# Design review: a nanobody against an HNH nuclease domain-containing protein

The surface this nanobody covers combines helices, short strands and loops, with aromatic and aliphatic side chains lying among charged ones. It belongs to an HNH nuclease domain-containing protein from Bacillota, of which the sequence here may be a single domain.

Target sequence: MPRKSKNKFNIHGDIISIMREGWEQMAFATYREDYYEELSTHTWTLSNGYPTNATLGGGLHRYMMAKWYGDDVLRDLTEKGYVVDHMNNDHMDCRISNLEFLKHNRNVAKRTVFG

Starting nanobody: QVQLQESGGGLVMTGGSLRLSCAVSGRSLDLFDVAWFRQAPGKEREFVSGMMGSSGSTYSADSVKDRFTISRDKTKNTVYLQMNSLKPEDTAVYYCAAGVPSARRLIRSPEDAAYWGQGTQVTVSS

This is the structural model for those sequences.
């Protein structure tokens, strides 16, 4: 039976907004019917600035990529040294349009790139 | 489990045509950017043509863009490379590749892909 989450969830088009008392900003995810009940019946907390739930495997950004591409794809790419990166550097923004797999050493190179 | 299998290679005369197939299993090909690469003897694996999974938009290396067309059939979960006006320099092993889409990069180098087929030989004779 679903547990009631301590977050407040709203759906606006294909965007899920996620809030909790004490947060300074909302988190965002992409809506899709197949996982929304699971996502919205668990409590997401902040851990080092990342929305996180241990039962669902950790960070919301990784949860989203696992649901969108498959658990096997997330595992395969993690083993090949990829991380899930937030393109706008806002760790609260876990919409699929803002997430990508990025090779870990390329994250370091990103910090050193100058025009 | 994402797997790629190429087929359709063979021997063809200069000026001829050939269509390669890449069957994708495990996941819908729409979730992935896909691309064809080729490797001639003694050379590095090089980009040929690619397709963005979300939009179906295509892009090709300048050397083939007027002769080769990438396409897909979603019902068969299969990607194709139509090769026309073949030249001896097109002789190579052709590889199908797939990667998860990136807003920052298309698949253009081997390191951009996460999944690879085993390859199919194309030989273009004079």
């Amino acid at each position: 039976m679903p547990r009631k989450s301590k977050n407040k969830f709203n759906i606006h088009g294909d965007i899920i907004s996620i809030m909790r008392e004490g947060w300074e900003q909302m988190a965002f995810a992409t809506y899709r019917e197949d996982y929304y009940e699971e996502l919205s019946t668990h409590t997401w907390t902040l851990s080092n600035g990342y929305p996180t739930n241990a039962t669902l495997g950790g960070g919301l950004h990784r949860y989203m990529m696992a649901k969108w591409y498959g658990d096997d794809v997330l595992r395969d790419l993690t083993e090949k040294g990829y991380v899930v990166d937030h393109m706008n550097n806002d760790h609260m923004d876990c919409r699929i349009s803002n997430l990508e797999f990025l090779k870990h050493n390329r994250n370091v190179a990103k910090r050193t790139v100058f025009g | 489990q994402v797997q790629l299998q190429e087929s359709g290679g063979g021997l063809v005369m200069t000026g001829g045509s050939l269509r390669l197939s890449c069957a994708v299993s495990g996941r819908s090909l729409d979730l992935f950017d896909v691309a064809w690469f080729r490797q001639a003897p003694g050379k590095e694996r090089e980009f040929v043509s690619g397709m963005m999974g979300s939009s179906g938009s295509t892009y090709s290396a300048d050397s083939v863009k007027d002769r080769f067309t990438i396409s897909r059939d979603k019902t068969k979960n299969t990607v194709y490379l139509q090769m026309n006006s073949l030249k001896p320099e097109d002789t190579a092993v052709y590889y199908c590749a797939a990667g998860v889409p990136s807003a920052r990069r298309l698949i253009r180098s081997p390191e951009d892909a996460a999944y690879w087929g085993q390859g199919t030989q194309v030989t273009v004779s004079s």

Every structure and effect described here is computed, not measured. Numbering runs sequentially along each chain and follows no antibody scheme. All replacements are in the binder, and each mutant is built from and compared with the reference, meaning the best design so far.

## CDR1, CDR3 and the helical face

The first mutant changes aspartate 112 to serine, at a CDR3 position with no stable hold on the target. Predicted affinity is neither clearly raised nor lowered, and the starting design remains the reference. The serine only grazes target Tyr82, apparently too lightly to matter.

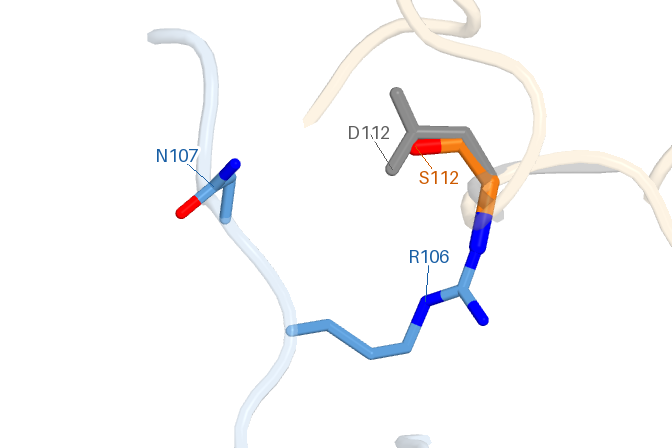
Aspartate 112 to serine near target Arg106 and Asn107, with the old binder overlaid on the new pose, the old side chain gray, the new one orange and target residues blue. These views use one predicted model apiece and draw its polar contacts as dashes; only those that persist from model to model count as bonds in the text.

Leucine 31 to tyrosine in CDR1 comes with serine 102 to arginine in CDR3. The leucine rests against target Tyr69, and the serine hydrogen-bonds to target Glu100. The pair is expected to weaken the complex and is dropped. No reliable pose emerges, so crowding by the larger side chains is only a guess.

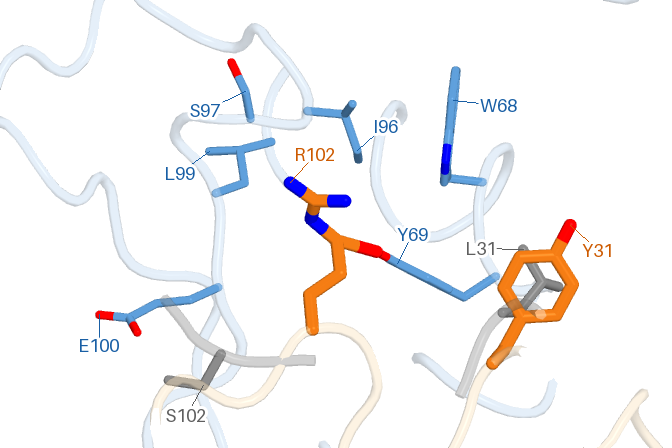
Leucine 31 to tyrosine and serine 102 to arginine, near target Trp68, Tyr69 and Glu100.

In CDR3, valine 100 to phenylalanine is paired with alanine 114 to aspartate. The valine sits against target Leu77 and Phe101, while the alanine brushes target Leu77 and Lys80. This binder is predicted to bind less avidly than the reference and is set aside. Its placement is uncertain, leaving no contacts to show which replacement is responsible.

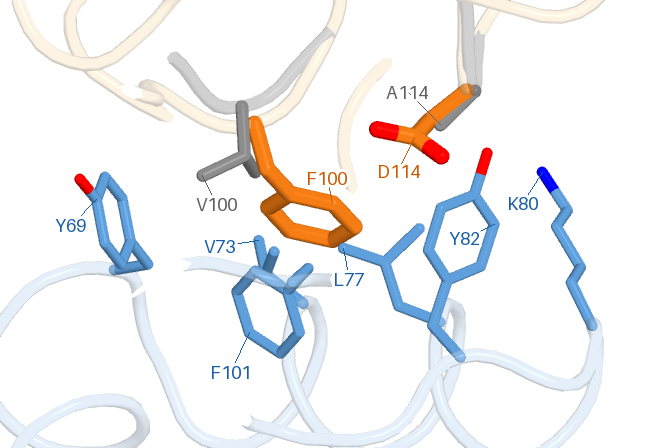
Valine 100 to phenylalanine and alanine 114 to aspartate, overlaid on the earlier pose near target Leu77, Lys80 and Phe101.

Tyrosine 115 to phenylalanine removes the hydroxyl from a CDR3 residue that hydrogen-bonds to target Asp76. As modelled, the mutant probably binds worse, and the tyrosine stays. The pose is unresolved, but the result suggests that a polar tip suits this charged stretch of helix better than a bare ring.

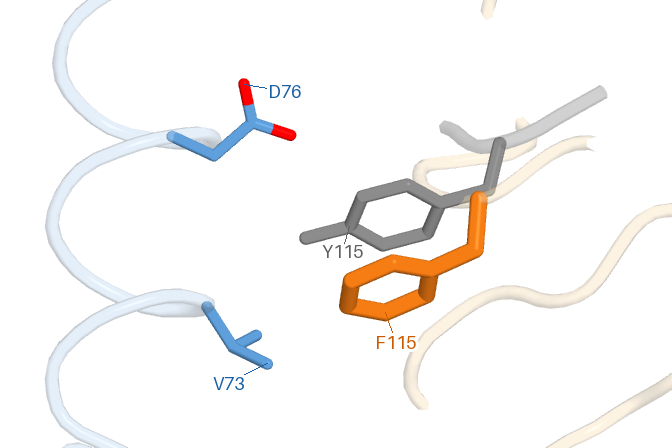
Tyrosine 115 to phenylalanine, beside target Val73 and Asp76.

Consider arginine 27 to tyrosine with serine 102 to asparagine. The CDR1 arginine forms a salt bridge with target Asp72 and leans on target Val73, while the serine bonds to target Glu100. Computed affinity is about level, so neither is kept.

Binder Tyr27 retains only the Val73 contact, and binder Asn102 meets target Tyr69 and hydrogen-bonds to the backbone of target Ile96 and Leu99. Binder Tyr115 trades its bond to target Asp76 for contact with target Lys80. Gains may offset losses, which suggests that neither the salt bridge nor that hydrogen bond is indispensable.

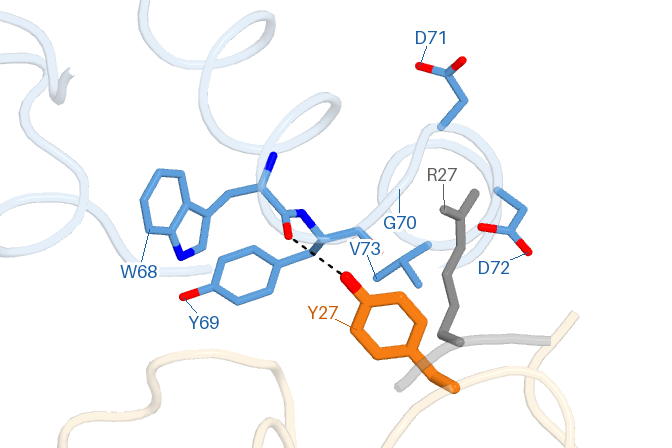
Arginine 27 to tyrosine, near target Tyr69, Asp72 and Val73.

## The middle of CDR3 and the surrounding loops

Methionine 52 to glycine in CDR2 accompanies alanine 103 to serine in CDR3. The methionine has no lasting target contact, and the alanine just reaches target Met87. The pair is expected to strengthen the complex and becomes the reference.

Binder Ser103 settles against target Met87 and hydrogen-bonds to target Glu100 through both backbone and side chain, while binder Arg104 leaves Met87. The glycine makes no steady contact. A small hydroxyl meeting a carboxylate is a plausible source of the gain, although this mutant alone cannot separate the replacements.

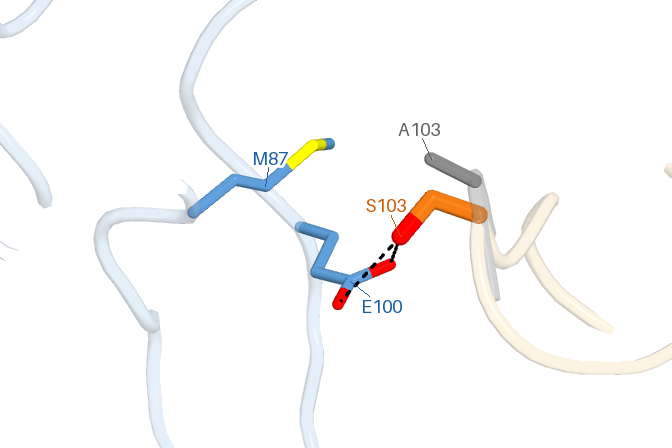
Alanine 103 to serine, beside target Met87 and Glu100.

The next mutant combines leucine 31 to valine with serine 102 to tyrosine. The leucine contacts target Tyr69, and the serine now only skims target Glu100. This binder is predicted to bind far less avidly than the reference and is discarded. It cannot be placed with confidence, so the shorter reach at 31 and the added bulk at 102 both remain possible causes.

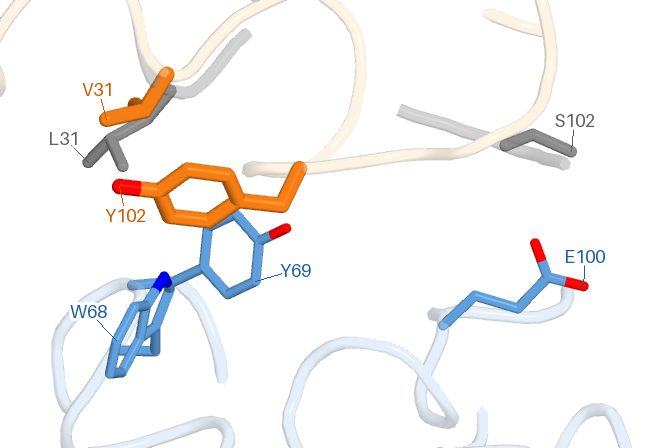
Leucine 31 to valine and serine 102 to tyrosine, overlaid on the earlier pose near target Trp68, Tyr69 and Glu100.

Arginine 105 to tyrosine alters a CDR3 residue with no consistent partner on the target. By prediction, the mutant probably binds better, and it becomes the reference. The ring lies against target Arg106, and binder Arg104 gains contact with target Lys110. A neutral aromatic face likely suits this basic patch better than another positive charge.

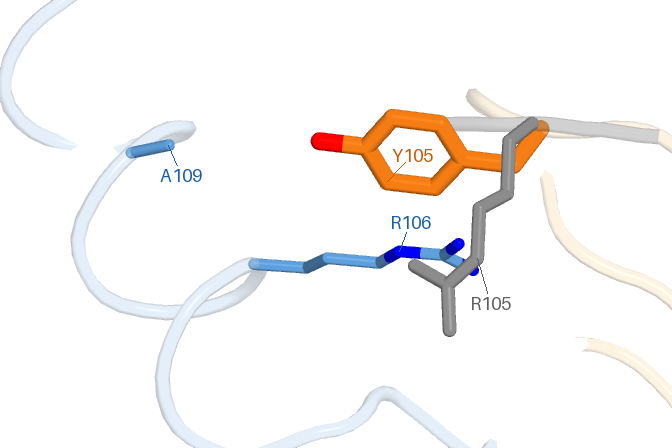
Arginine 105 to tyrosine near target Arg106 and Ala109, with the old binder overlaid on the new pose.

Take serine 102 to tyrosine together with tyrosine 105 to phenylalanine. The serine lightly touches target Glu100, and the existing tyrosine rests on target Arg106. Predicted affinity is sharply lowered, and the reference stands.

The binder shifts, bringing its Tyr102 against target Tyr69, its Phe105 against target Leu102, Arg106 and Val108, and its Pro101 against target Phe101. Binder Ser103 loses both bonds to target Glu100, and binder Tyr115 loses its packing against target Asp76. The added nonpolar contact seems a poor exchange. Bulk at 102 is a recurring suspect, but is never tested alone.

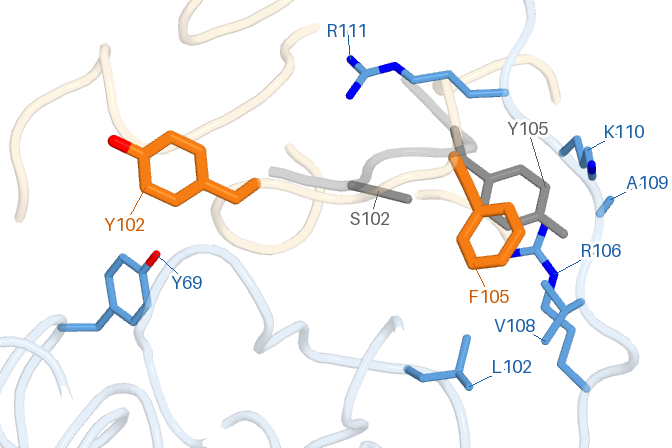
Serine 102 to tyrosine and tyrosine 105 to phenylalanine, near target Tyr69, Leu102, Arg106 and Val108.

Arginine 27 to alanine and leucine 31 to methionine both fall in CDR1. Here the arginine touches target Gly70 and pairs with target Asp72, while the leucine meets target Tyr69. These replacements are expected to weaken the complex greatly and are not kept.

The methionine still reaches Tyr69, but the alanine has no steady partner, and the pose moves. Binder Pro101 gains target Val73 and Phe101, and binder Ser102 bonds to target Tyr69. However, binder Ser103 loses its bonds to target Glu100, and binder Arg104 leaves target Lys110. CDR1 may therefore help to hold CDR3 in register.

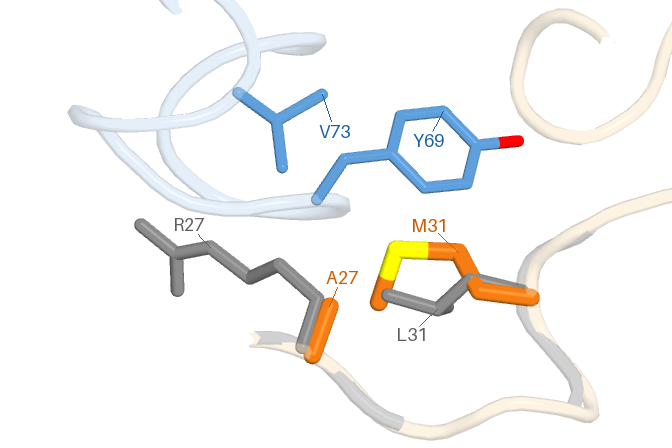
Arginine 27 to alanine and leucine 31 to methionine near target Tyr69 and Val73, with the old binder overlaid on the new pose.

Tyrosine 105 to serine and tyrosine 115 to tryptophan replace the rings that contact target Arg106 and Asp76, respectively. In the calculation, this binder should bind less avidly than the reference, so both tyrosines stay. The tryptophan keeps a hydrogen bond to Asp76 and lies against target Val73 and Leu77. The serine scarcely reaches target Arg111, and binder Arg104 loses target Lys110. Removing the ring at 105 could explain the decline, though the tryptophan may contribute.

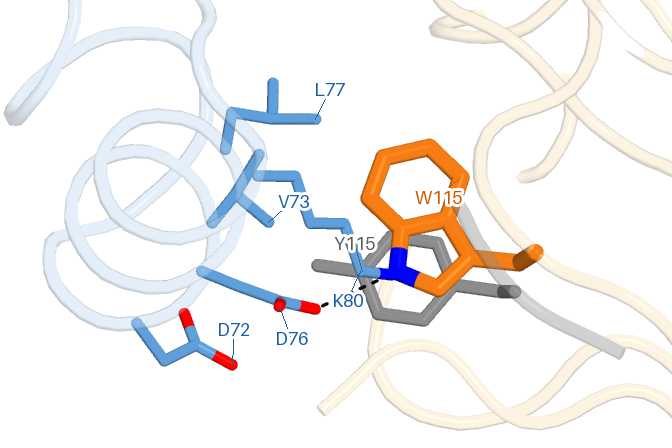
Tyrosine 115 to tryptophan, near target Val73, Asp76 and Leu77.

## CDR1, CDR2 and the base of CDR3

Arginine 27 to lysine preserves the charge of the residue that touches target Gly70 and pairs with target Asp72. As modelled, it probably binds about the same, and the reference is unchanged. The lysine keeps the salt bridge, contacts target Val73 and bonds to the backbone of target Tyr69, while binder Arg104 loses target Lys110. Either cation appears to serve.

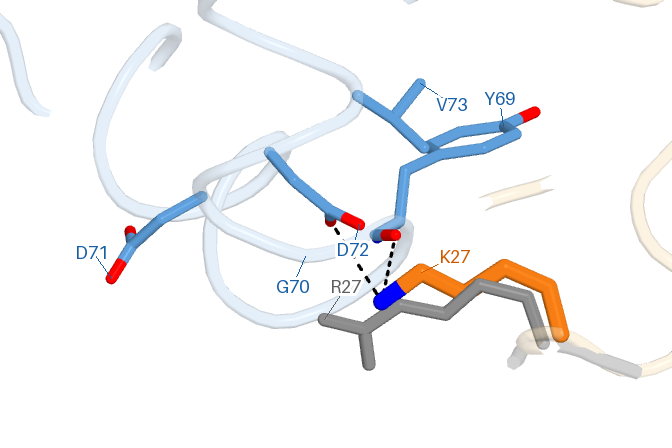
Arginine 27 to lysine, near target Tyr69, Asp72 and Val73.

Now consider arginine 27 to lysine with glycine 99 to asparagine. The arginine has the same partners as before, and the CDR3 glycine has no stable contact. Computed affinity is raised, and both replacements enter the reference.

The lysine engages target Asp72 and Val73, and the asparagine hydrogen-bonds to target Tyr82. Binder Val100 gains target Tyr69, and binder Tyr105 gains target Val108. Because lysine alone makes little difference, the gain likely depends on the asparagine, whose amide offers a polar group that glycine lacks.

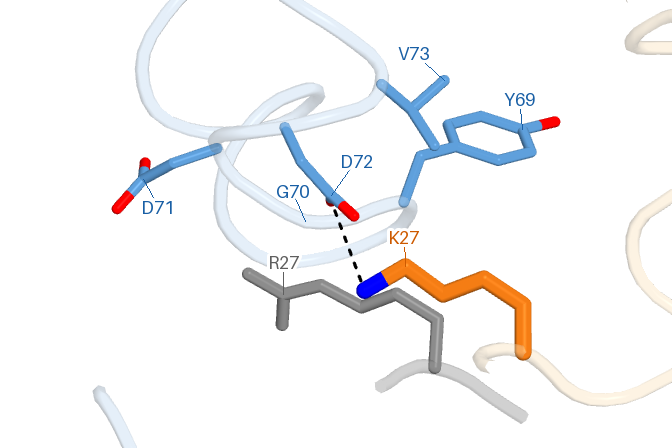
Arginine 27 to lysine in the paired mutant, near target Gly70, Asp72 and Val73.

Glycine 52 to methionine restores the original CDR2 residue where the glycine has no regular contact. This is expected to leave the complex essentially unchanged, so glycine is carried forward. The methionine merely brushes target Arg111 and Thr112. This indifference points to binder Ser103 as the source of the earlier paired gain.

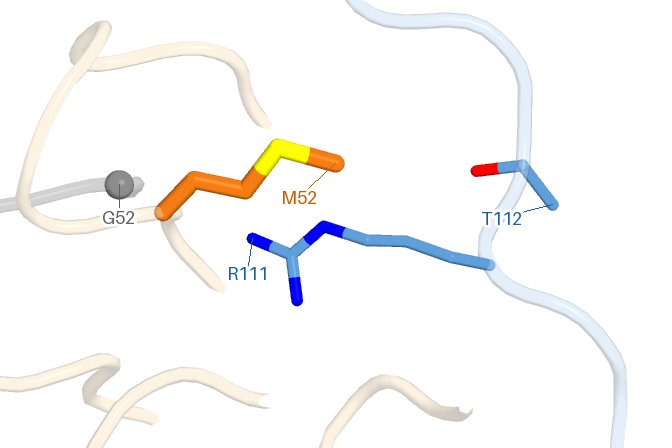
Glycine 52 to methionine, near target Arg111 and Thr112.

## The flank and centre of the interface

In CDR3, arginine 108 to tryptophan comes with alanine 114 to phenylalanine. The arginine has no settled partner, and the alanine rests on target Lys80. This binder is predicted to bind less avidly than the reference and is dropped. The tryptophan meets target Phe114, and the new phenylalanine covers target Asp76, Leu77 and Lys80, while binder Lys27 loses target Val73. These mostly added contacts do not readily explain the decline.

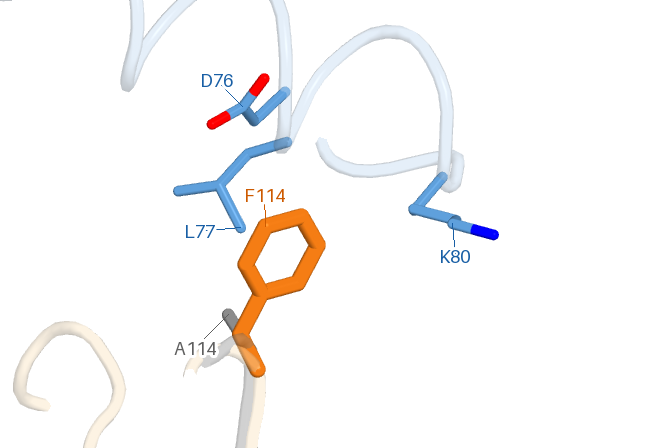
Alanine 114 to phenylalanine, beside target Asp76, Leu77 and Lys80.

Arginine 108 to lysine and alanine 114 to tyrosine replace the same unengaged arginine and the alanine on target Lys80. By prediction, this mutant probably binds as well as the reference, which stays in place. The lysine finds no steady partner, the tyrosine covers target Asp76, Leu77 and Lys80, and binder Tyr105 loses target Val108. A ring can apparently fit at binder position 114, and either position could account for the difference from the previous mutant.

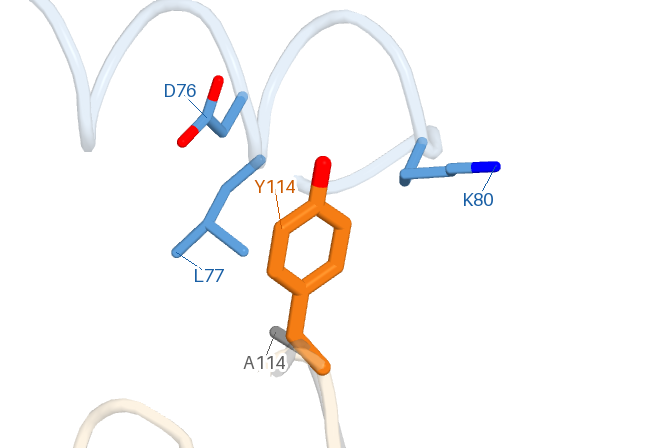
Alanine 114 to tyrosine, beside target Asp76, Leu77 and Lys80.

Consider leucine 31 to tyrosine with serine 103 to alanine. The leucine contacts target Tyr69, while the serine rests on target Met87 and bonds to target Glu100. Predicted affinity is lowered, and neither is adopted.

The tyrosine keeps the Tyr69 contact, and the alanine keeps Met87 and the backbone bond, but the side-chain bond to Glu100 disappears. Binder Ser102 bonds to Glu100 instead, binder Tyr105 gains target Leu102, and the backbone of binder Ala114 bonds to target Lys80. The missing hydroxyl is a plausible cause, although tyrosine at 31 may share responsibility.

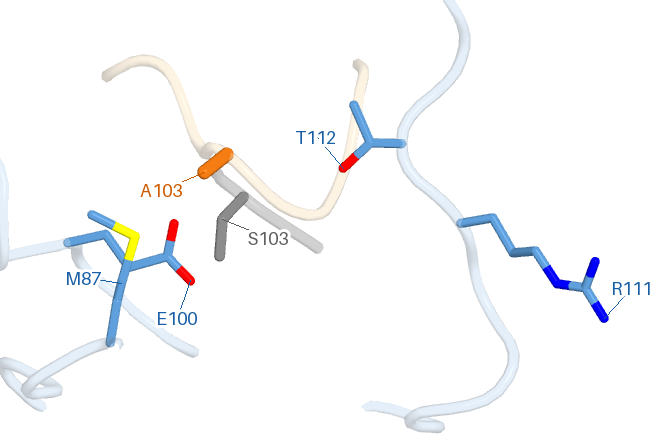
Serine 103 to alanine, near target Met87 and Glu100.

## The interface as a whole

The best design carries arginine 27 to lysine, methionine 52 to glycine, glycine 99 to asparagine, alanine 103 to serine and arginine 105 to tyrosine. It is predicted to bind far better than the starting nanobody, with moderate confidence in the modelled interface.

Final sequence: QVQLQESGGGLVMTGGSLRLSCAVSGKSLDLFDVAWFRQAPGKEREFVSGMGGSSGSTYSADSVKDRFTISRDKTKNTVYLQMNSLKPEDTAVYYCAANVPSSRYLIRSPEDAAYWGQGTQVTVSS

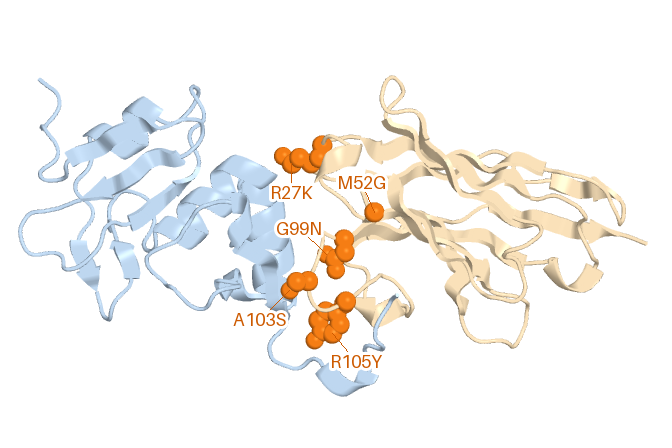
The whole final complex, with the target pale blue, the binder pale orange and side chains that differ from the start as orange spheres.

The predictions favor an interface carried by CDR3, with an amide at binder position 99 for target Tyr82, a small hydroxyl at 103 for target Glu100 and Met87, and a tyrosine at 105 for target Arg106 and Val108. They also favor keeping binder Val100 against target Tyr69, Leu77 and Phe101, and binder Tyr115 at target Asp76. In CDR1, leucine at 31 suits target Tyr69, and lysine or arginine at 27 suits target Asp72.

The final model adds salt bridges from binder Arg104 to target Glu100 and from binder Asp112 to target Arg106, and places binder Tyr59 and Leu106 against target Phe114, although no mutant directly tests these contacts. Binder position 52 appears tolerant, and larger residues at 114 show no benefit.

On the evidence of paired replacements, the predictions discourage arginine or tyrosine at binder position 102, very short side chains at 27 or 105, and extra hydrophobic contact that comes at the cost of the bonds between binder Ser103 and target Glu100.